Scientist: The target is a bacterial DUF4258 domain-containing protein: MRDKVRNRQYVKTLHAEEEMSDDELTIFDVERGILTGEIVERQKDAQTGEWKYLVRGHTVTGDDIAVVGNIGLTGKLVIITVYRL

The starting antibody Fv, with heavy (HC) and light (LC) chains each numbered sequentially, is: VH: QVQLVESGGGVVRPGRSLRLSCAASGFTLSSYNMNWVRQAPGKGLEWVAYIKKRSNKKYYRDSVKGRFTISRDDSKNTLYLQMNSLRTEDTAVYYCAREMLTDPYSFYPPHALDVWGLGTTVTVSS VL: DIVMTQSPLSLSVTPGEPASISCRSSQSLLNIYAALWSDWYLQKPGHSPQLLIYLASNRFSGVPDRFSGSGSGTEYTLKISRVEAEDVGVYYCMQTYYKPYTFGQGTKLEIK

Backbone model:
Amino acid sequence: MRDKVRNRQYVKTLHAEEEMSDDELTIFDVERGILTGEIVERQKDAQTGEWKYLVRGHTVTGDDIAVVGNIGLTGKLVIITVYRL
Amino acid sequence: QVQLVESGGGVVRPGRSLRLSCAASGFTLSSYNMNWVRQAPGKGLEWVAYIKKRSNKKYYRDSVKGRFTISRDDSKNTLYLQMNSLRTEDTAVYYCAREMLTDPYSFYPPHALDVWGLGTTVTVSS
Amino acid sequence: DIVMTQSPLSLSVTPGEPASISCRSSQSLLNIYAALWSDWYLQKPGHSPQLLIYLASNRFSGVPDRFSGSGSGTEYTLKISRVEAEDVGVYYCMQTYYKPYTFGQGTKLEIK
């Protein structure tokens, strides 16, 4: 996940974008959250067989943030949702 | 006991205004995302407006945008819906509804409405 | 806007028998995660709606285990394993994937 963030190889779902607007999170907060974060849980998607990861890290101001993502078929990180803790 | 109670409904002519109130008890209103949902006579549920917890971030359905304003007064633990330029299609029972909290250990953030008010009736007719 | 279409719109069930209600979204869900933000409500006659299922399959506190939810792609299903008299009312699905939040038209459940 961190390499995809550093190389800007990621996309966000419409839901993730709405959650970012709702929680007043910038893309820099999300990137920081992934770069400072730890995977605390994973779930296997029953339809695709791909793993989804819950990452907990910090925004640029140090607030706690959760980011849920996977590596999609294109090899890019898909940011499924994001929310403040 | 957690409770939401709406008031301020009534019968008005098109073009007039009403202000709905939703009194919360048993919880701190500003700690929750809050919504207004309406139900026209004999019809289904329709989402109207949303206000973010601890914030002035607000969202509206397109048909009420510019006419309705959701707000809250934390000192009174009360949610409001200011309805201006009312139309006959705004006739409905109006519910305020509380959005459930995200458990810190939840994988996904929920937006489900776990507490609903009793409803207040707004009738807009000539 | 995401349009939610319920089927059937009306259902008459003998007590003790199973019931199933489906809801289908109008938006293409090529993003398989969108189905997770579906909720189910029951509105009993003369009452406000009450939450049954959130995030597709989670029962809300106090909801009997005879209620279950699932979703895949554009289709979401609420099942009642054994219908009881207290289950009478109108059932609504709701999506919270993207604003504006939208409800299905409702499914009226009656006892035969």

Colleague: Every structure and change in binding here is a prediction, not a measurement.

Scientist: What does HC p.Tyr108Asp/p.Pro109Phe with LC p.Tyr33Leu do?

Colleague: It is predicted to impair binding severely. Originally, HC Tyr108 hydrogen-bonds to target Lys52, HC Pro109 rests on target Thr81 and Tyr83, and LC Tyr33 meets target Asn70 and Ile80. The mutant cannot be placed reliably, so the damage cannot be traced to one substitution.

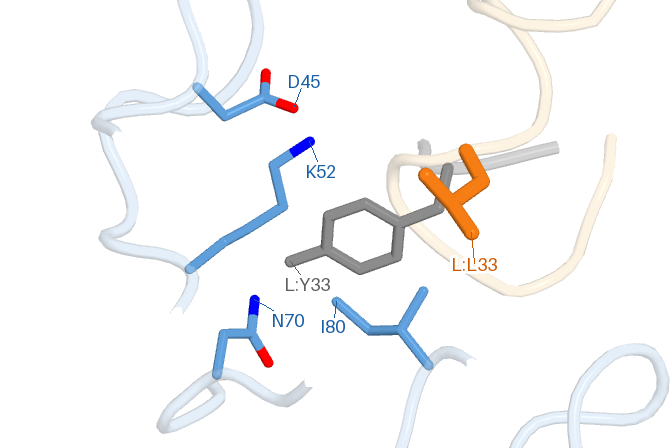
LC p.Tyr33Leu, old side chain gray and new orange, with target Asp45, Lys52, Asn70 and Ile80 in blue. Here and below, any dashes link polar atoms that lie close in one sampled model; only those that persist from model to model count as bonds in the text.

Scientist: And HC p.Tyr59Lys/p.Tyr105Arg with LC p.Asn31Asp?

Colleague: Predicted affinity is higher, and this becomes the running best. HC Tyr59 only grazes target Ser21 and Asp22, whereas the lysine forms a salt bridge with target Glu18. HC Arg105 stays peripheral, and LC residue 31 loses its packing against target Thr13. A positive charge plausibly suits this acidic helix, though the three substitutions are not separated.

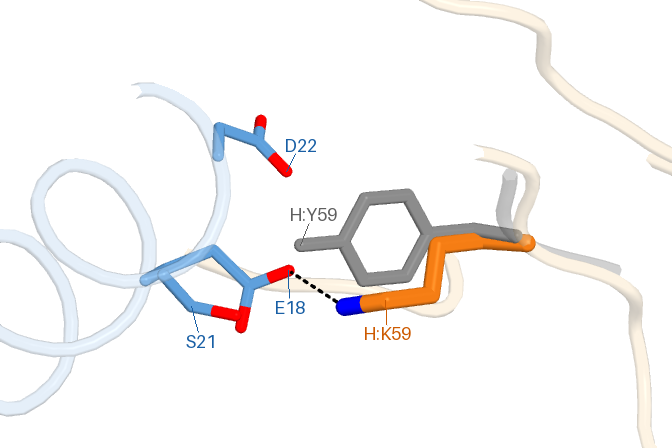
HC p.Tyr59Lys with target Glu18, Ser21 and Asp22.

Scientist: What about adding HC p.Pro104Tyr/p.Pro110Leu and LC p.Phe60Ala?

Colleague: That ranks worse. HC residue 104 trades a backbone hydrogen bond to target Arg56 for packing against Leu54 and Leu85, while the other two positions make no lasting contact. The HC Lys59 salt bridge and the HC Ser106 bond to target Tyr83 also disappear, which may outweigh the new packing.

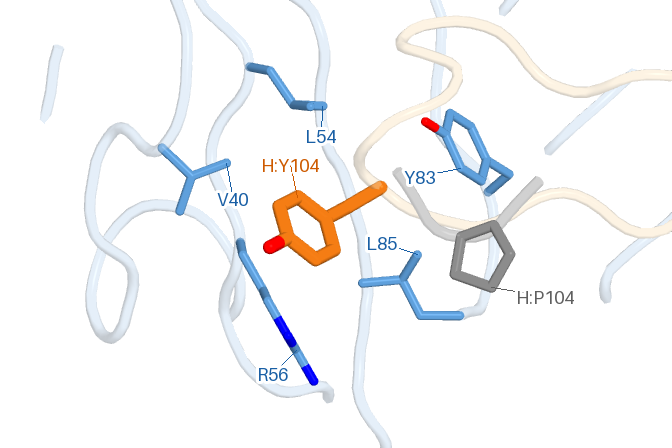
HC p.Pro104Tyr with target Leu54, Arg56, Tyr83 and Leu85.

Scientist: How does HC p.Lys57Leu/p.Pro104Ile/p.Tyr108His fare?

Colleague: It scores far below the running best. HC Leu57 lies against target Asp22 and Glu24 instead of hydrogen-bonding to Ser21, and HC Ile104 loses the backbone bond to target Arg56. HC His108 still bonds to target Lys52. The lost polar contacts are a possible cause.

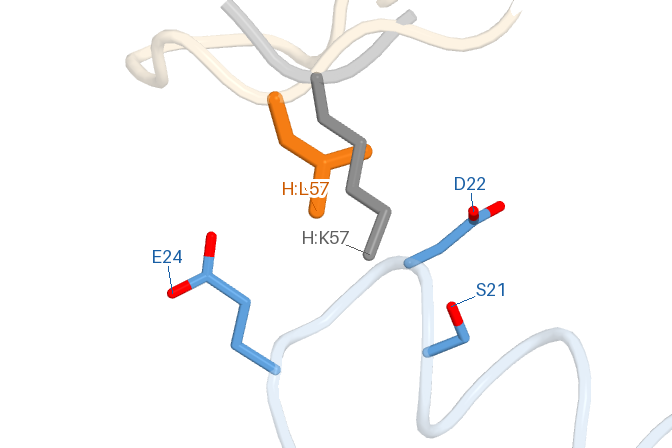
HC p.Lys57Leu with target Ser21, Asp22 and Glu24.

Scientist: And LC p.Tyr33Phe/p.Trp37Ser/p.Tyr97Asn?

Colleague: This is a much poorer predicted binder. LC Phe33 packs broadly but lacks the hydroxyl for bonding to target Asn70. LC Ser37 gives up tryptophan's contact with target His15 and Thr81, and LC Asn97 only brushes His15. Removing two aromatic rings around that histidine is probably costly.

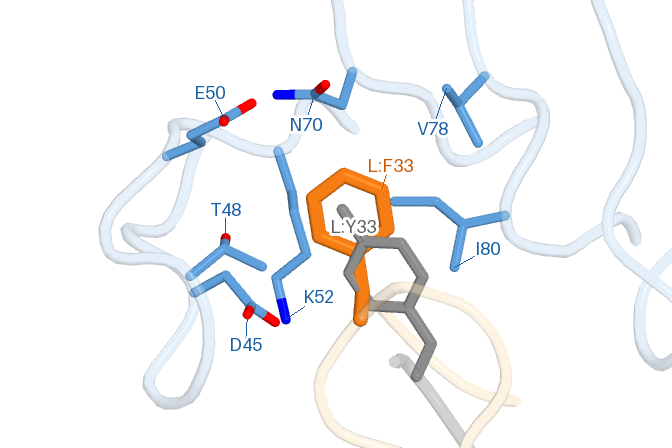
LC p.Tyr33Phe with target Asp45, Thr48, Lys52, Asn70, Val78 and Ile80.

Scientist: What does LC p.Ala56Leu do alone?

Colleague: Predicted binding is essentially unchanged, so it is not kept. Neither side chain at this CDR-L2 position makes steady contact with the target. Elsewhere, HC Lys59 gains a salt bridge to target Asp22, while HC Pro109 leaves target Thr81.

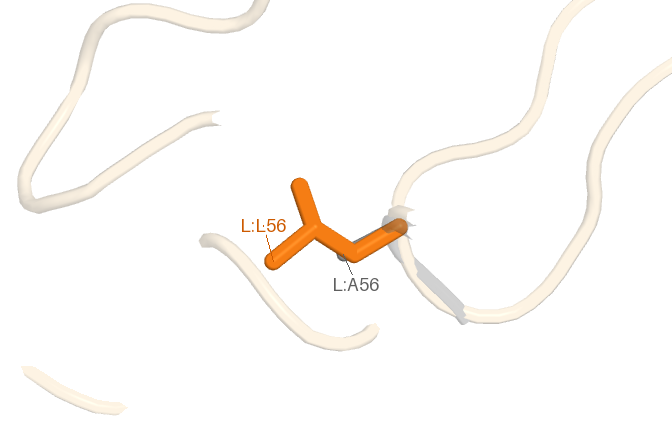
LC p.Ala56Leu, with no target residue near enough to draw.

Scientist: And HC p.Tyr108Trp?

Colleague: Predicted affinity is lower. The tryptophan lies against target Lys52, Val68, Ile80 and Thr81, but loses tyrosine's hydrogen bond to Lys52. HC Tyr50 and LC Ile32 lose hydrogen bonds too. Extra bulk in this part of CDR-H3 apparently does not compensate.

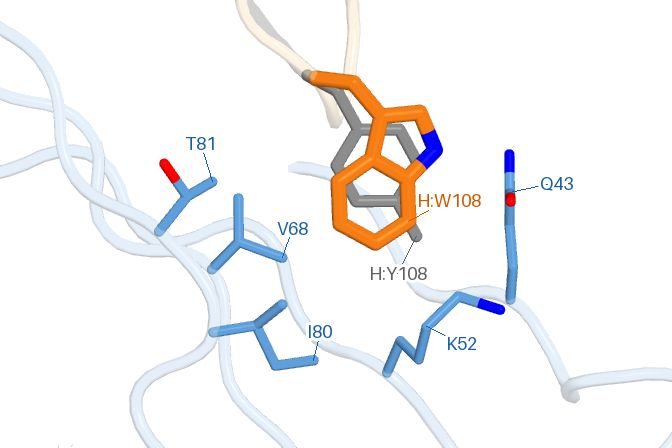
HC p.Tyr108Trp with target Gln43, Lys52, Val68, Ile80 and Thr81.

Scientist: What happens with LC p.Tyr33Val?

Colleague: It ranks worse than the running best. Valine keeps the contact with target Ile80 but cannot hydrogen-bond to Asn70, and neighbouring LC Ile32 loses its backbone bond to target Gln47. This suggests that tyrosine's reach and polar tip matter in CDR-L1.

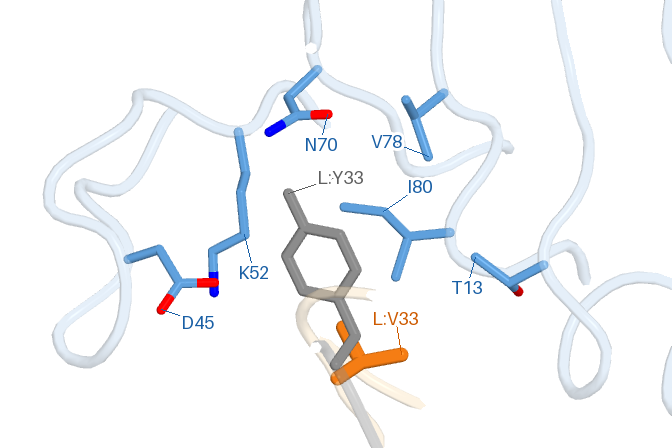
LC p.Tyr33Val with target Lys52, Asn70, Val78 and Ile80.

Scientist: How about HC p.Pro104Tyr/p.Pro110Leu with LC p.Ser38Leu?

Colleague: This is predicted to improve binding, and all three are carried forward. HC Tyr104 keeps the backbone bond to target Arg56, and HC Pro109 gains contact with target Glu19, although two LC backbone bonds go. Neither new leucine steadily touches the target, so the contacts explain little. The same HC pair ranks worse alongside LC p.Phe60Ala, so the accompanying LC substitution appears decisive.

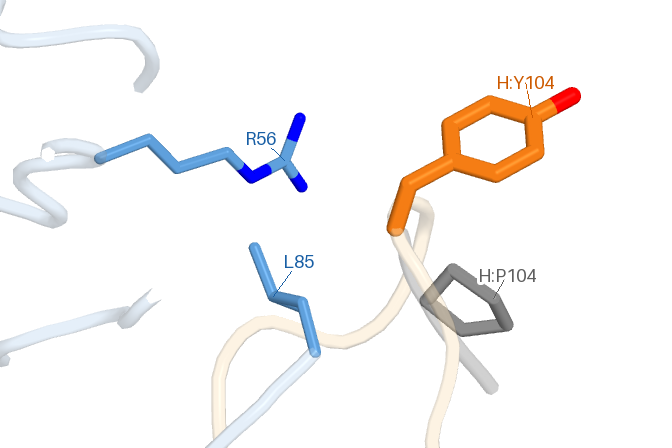
HC p.Pro104Tyr with target Arg56 and Leu85.

Scientist: And HC p.Tyr104Ala/p.Phe107Asn with LC p.Tyr33Phe?

Colleague: Predicted affinity is far lower, with no dependable model of the complex. In the running best, HC Phe107 spreads across the target's strands, touching Glu41 to Gln43, Lys52 to Leu54, and Val68. A small polar asparagine is unlikely to replace that ring, but the other substitutions may contribute.

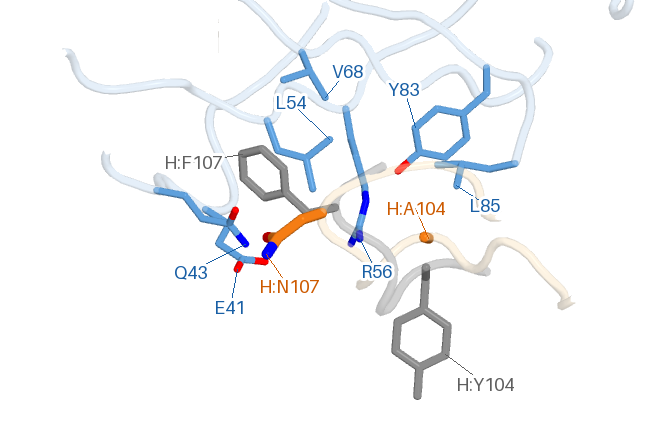
HC p.Tyr104Ala/p.Phe107Asn overlaid on the earlier pose, with target Glu41, Gln43, Leu54, Arg56, Val68 and Tyr83.

Scientist: What does LC p.Tyr97Met do?

Colleague: It ranks far worse. This CDR-L3 tyrosine sits against target Leu14 and His15 and hydrogen-bonds to their backbone. Methionine has neither ring nor hydroxyl, but the mutant's placement is too uncertain to show why the loss is so large.

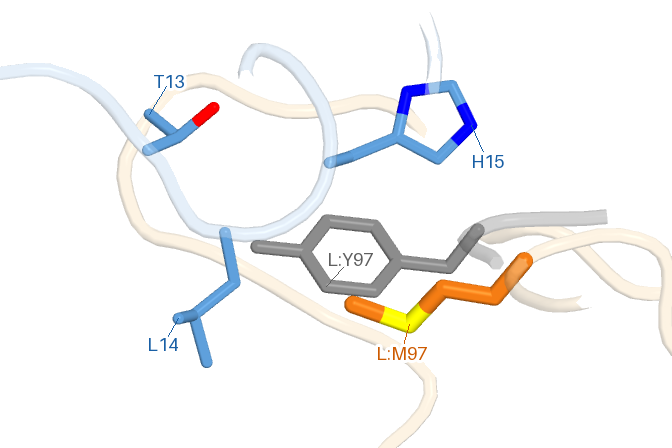
LC p.Tyr97Met with target Thr13, Leu14 and His15.

Scientist: And LC p.Ala56Leu on the present running best?

Colleague: Here it gives a better predicted binder and is kept. The leucine still makes no steady target contact, but HC Lys59 gains a hydrogen bond to target Ser21, and LC Ile32 regains its bond to target Gln47. The effect is presumably indirect and dependent on the surrounding sequence.

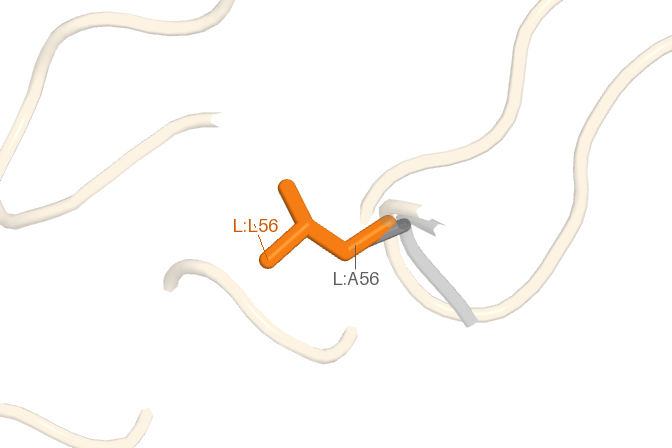
LC p.Ala56Leu, with no target residue within drawing range.

Scientist: What about HC p.Phe107Arg/p.Tyr108Arg with LC p.Tyr33Leu?

Colleague: That scores far below the running best and has no trustworthy pose. It removes three aromatic residues facing the target's strands, including the hydrogen-bond partners of target Lys52 and Asn70. Two arginines near that lysine may also be repelled.

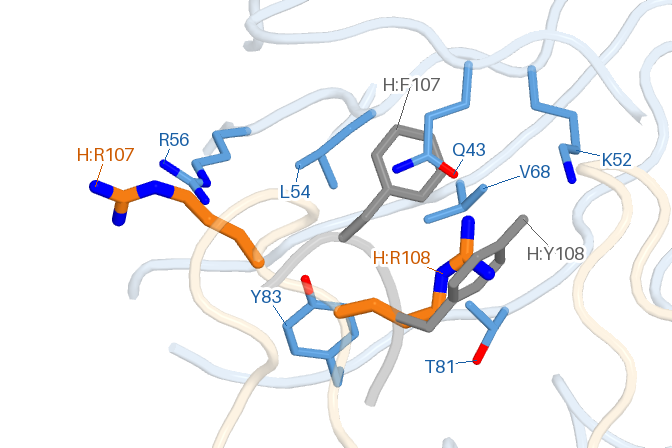
HC p.Phe107Arg/p.Tyr108Arg overlaid on the earlier pose, with target Lys52, Leu54, Arg56, Val68 and Tyr83.

Scientist: And HC p.Lys57Glu/p.Lys59Leu/p.Thr102Asn?

Colleague: It is predicted to impair binding greatly, and its new contacts cannot be assigned. Beforehand, HC Lys57 lies against target Asp22 and Glu24, HC Lys59 pairs with target Glu18 and Asp22, and HC Thr102 touches target Tyr83. Removing two positive charges and adding a negative one probably suits this acidic patch poorly.

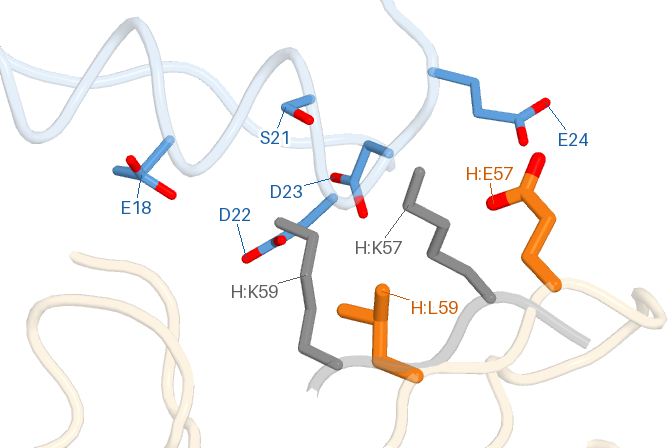
HC p.Lys57Glu/p.Lys59Leu with target Glu18, Ser21, Asp22, Asp23 and Glu24.

Scientist: How does LC p.Tyr97Trp compare?

Colleague: Its predicted affinity is lower. Tryptophan contacts target Thr13 and His15, with a backbone bond to the latter, but loses both the packing and the hydrogen bond at Leu14. An aromatic ring alone seems insufficient here.

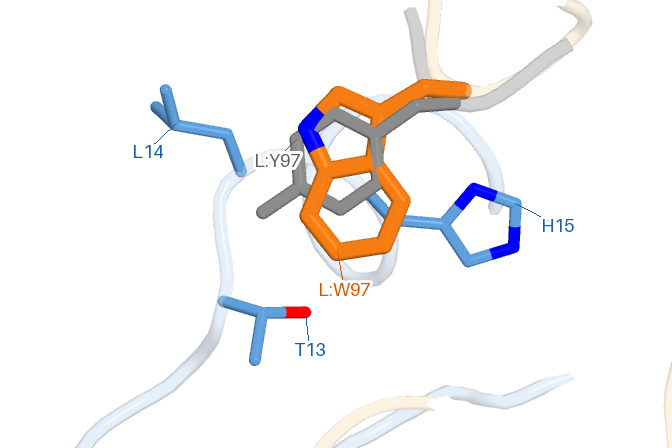
LC p.Tyr97Trp with target Thr13, Leu14 and His15.

Scientist: And HC p.Lys57Ser with LC p.Leu30Phe/p.Tyr97Ser?

Colleague: The mutant ranks worse. HC Ser57 bonds to the backbone of target Asp22, while LC Phe30 has no lasting contact. LC Ser97 makes a backbone bond to target His15 but no longer covers it or Leu14. That lost packing may contribute, as may the broken salt bridge between HC Lys59 and target Glu18.

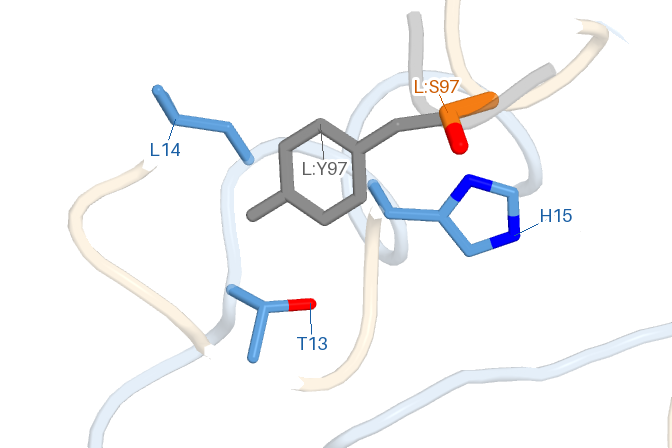
LC p.Tyr97Ser with target Thr13, Leu14 and His15.

Scientist: What about HC p.Lys59Ala/p.Arg105Ile with LC p.Tyr97Asn?

Colleague: It is a poorer predicted binder. HC Ala59 loses the salt bridges to target Glu18 and Asp22, and LC Asn97 holds target His15 but not Leu14. HC residue 105 only skims target Arg56 either way. HC Tyr50 and HC Lys52 gain bonds to target Asp22, apparently without making up the difference.

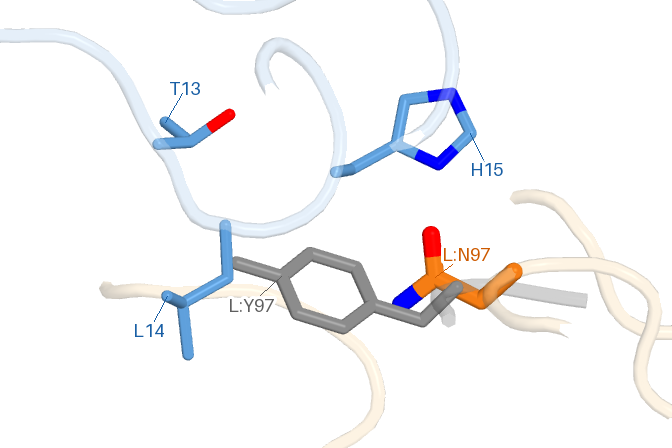
LC p.Tyr97Asn with target Thr13, Leu14 and His15.

Scientist: Which design is best overall?

Colleague: The one carrying HC p.Tyr59Lys/p.Pro104Tyr/p.Tyr105Arg/p.Pro110Leu and LC p.Asn31Asp/p.Ser38Leu/p.Ala56Leu. It ranks far better than the start, and its interface is confidently modelled. Its sequence is: VH: QVQLVESGGGVVRPGRSLRLSCAASGFTLSSYNMNWVRQAPGKGLEWVAYIKKRSNKKKYRDSVKGRFTISRDDSKNTLYLQMNSLRTEDTAVYYCAREMLTDYRSFYPLHALDVWGLGTTVTVSS VL: DIVMTQSPLSLSVTPGEPASISCRSSQSLLDIYAALWLDWYLQKPGHSPQLLIYLLSNRFSGVPDRFSGSGSGTEYTLKISRVEAEDVGVYYCMQTYYKPYTFGQGTKLEIK

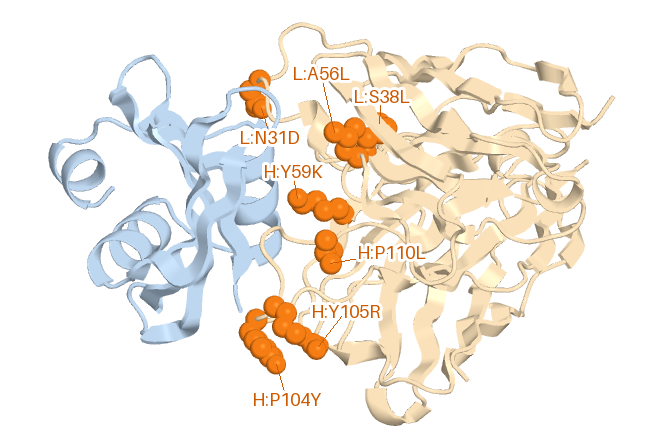
The whole final complex, target pale blue and binder pale orange, with side chains that differ from the start as orange spheres.

Scientist: So what does this target want from a binder?

Colleague: Against the target's strands, the predictions favor aromatic residues: HC Phe107 for broad packing, and tyrosines at HC 108 and LC 33 for hydrogen bonds to target Lys52 and Asn70. Around target Leu14 and His15, they favor LC Tyr97, probably supported by LC Trp37. Along the acidic stretch from target Glu18 to Glu24, they favor positive side chains, with HC Lys59 joining HC Lys52, HC Lys57 and LC Lys99. Positions without direct contact, such as LC 56, can help in some backgrounds.

The predictions disfavor stripping positive charge from CDR-H2, replacing the interface rings with small, aliphatic or charged side chains, and trading a hydrogen-bonding tyrosine for a bulkier tryptophan.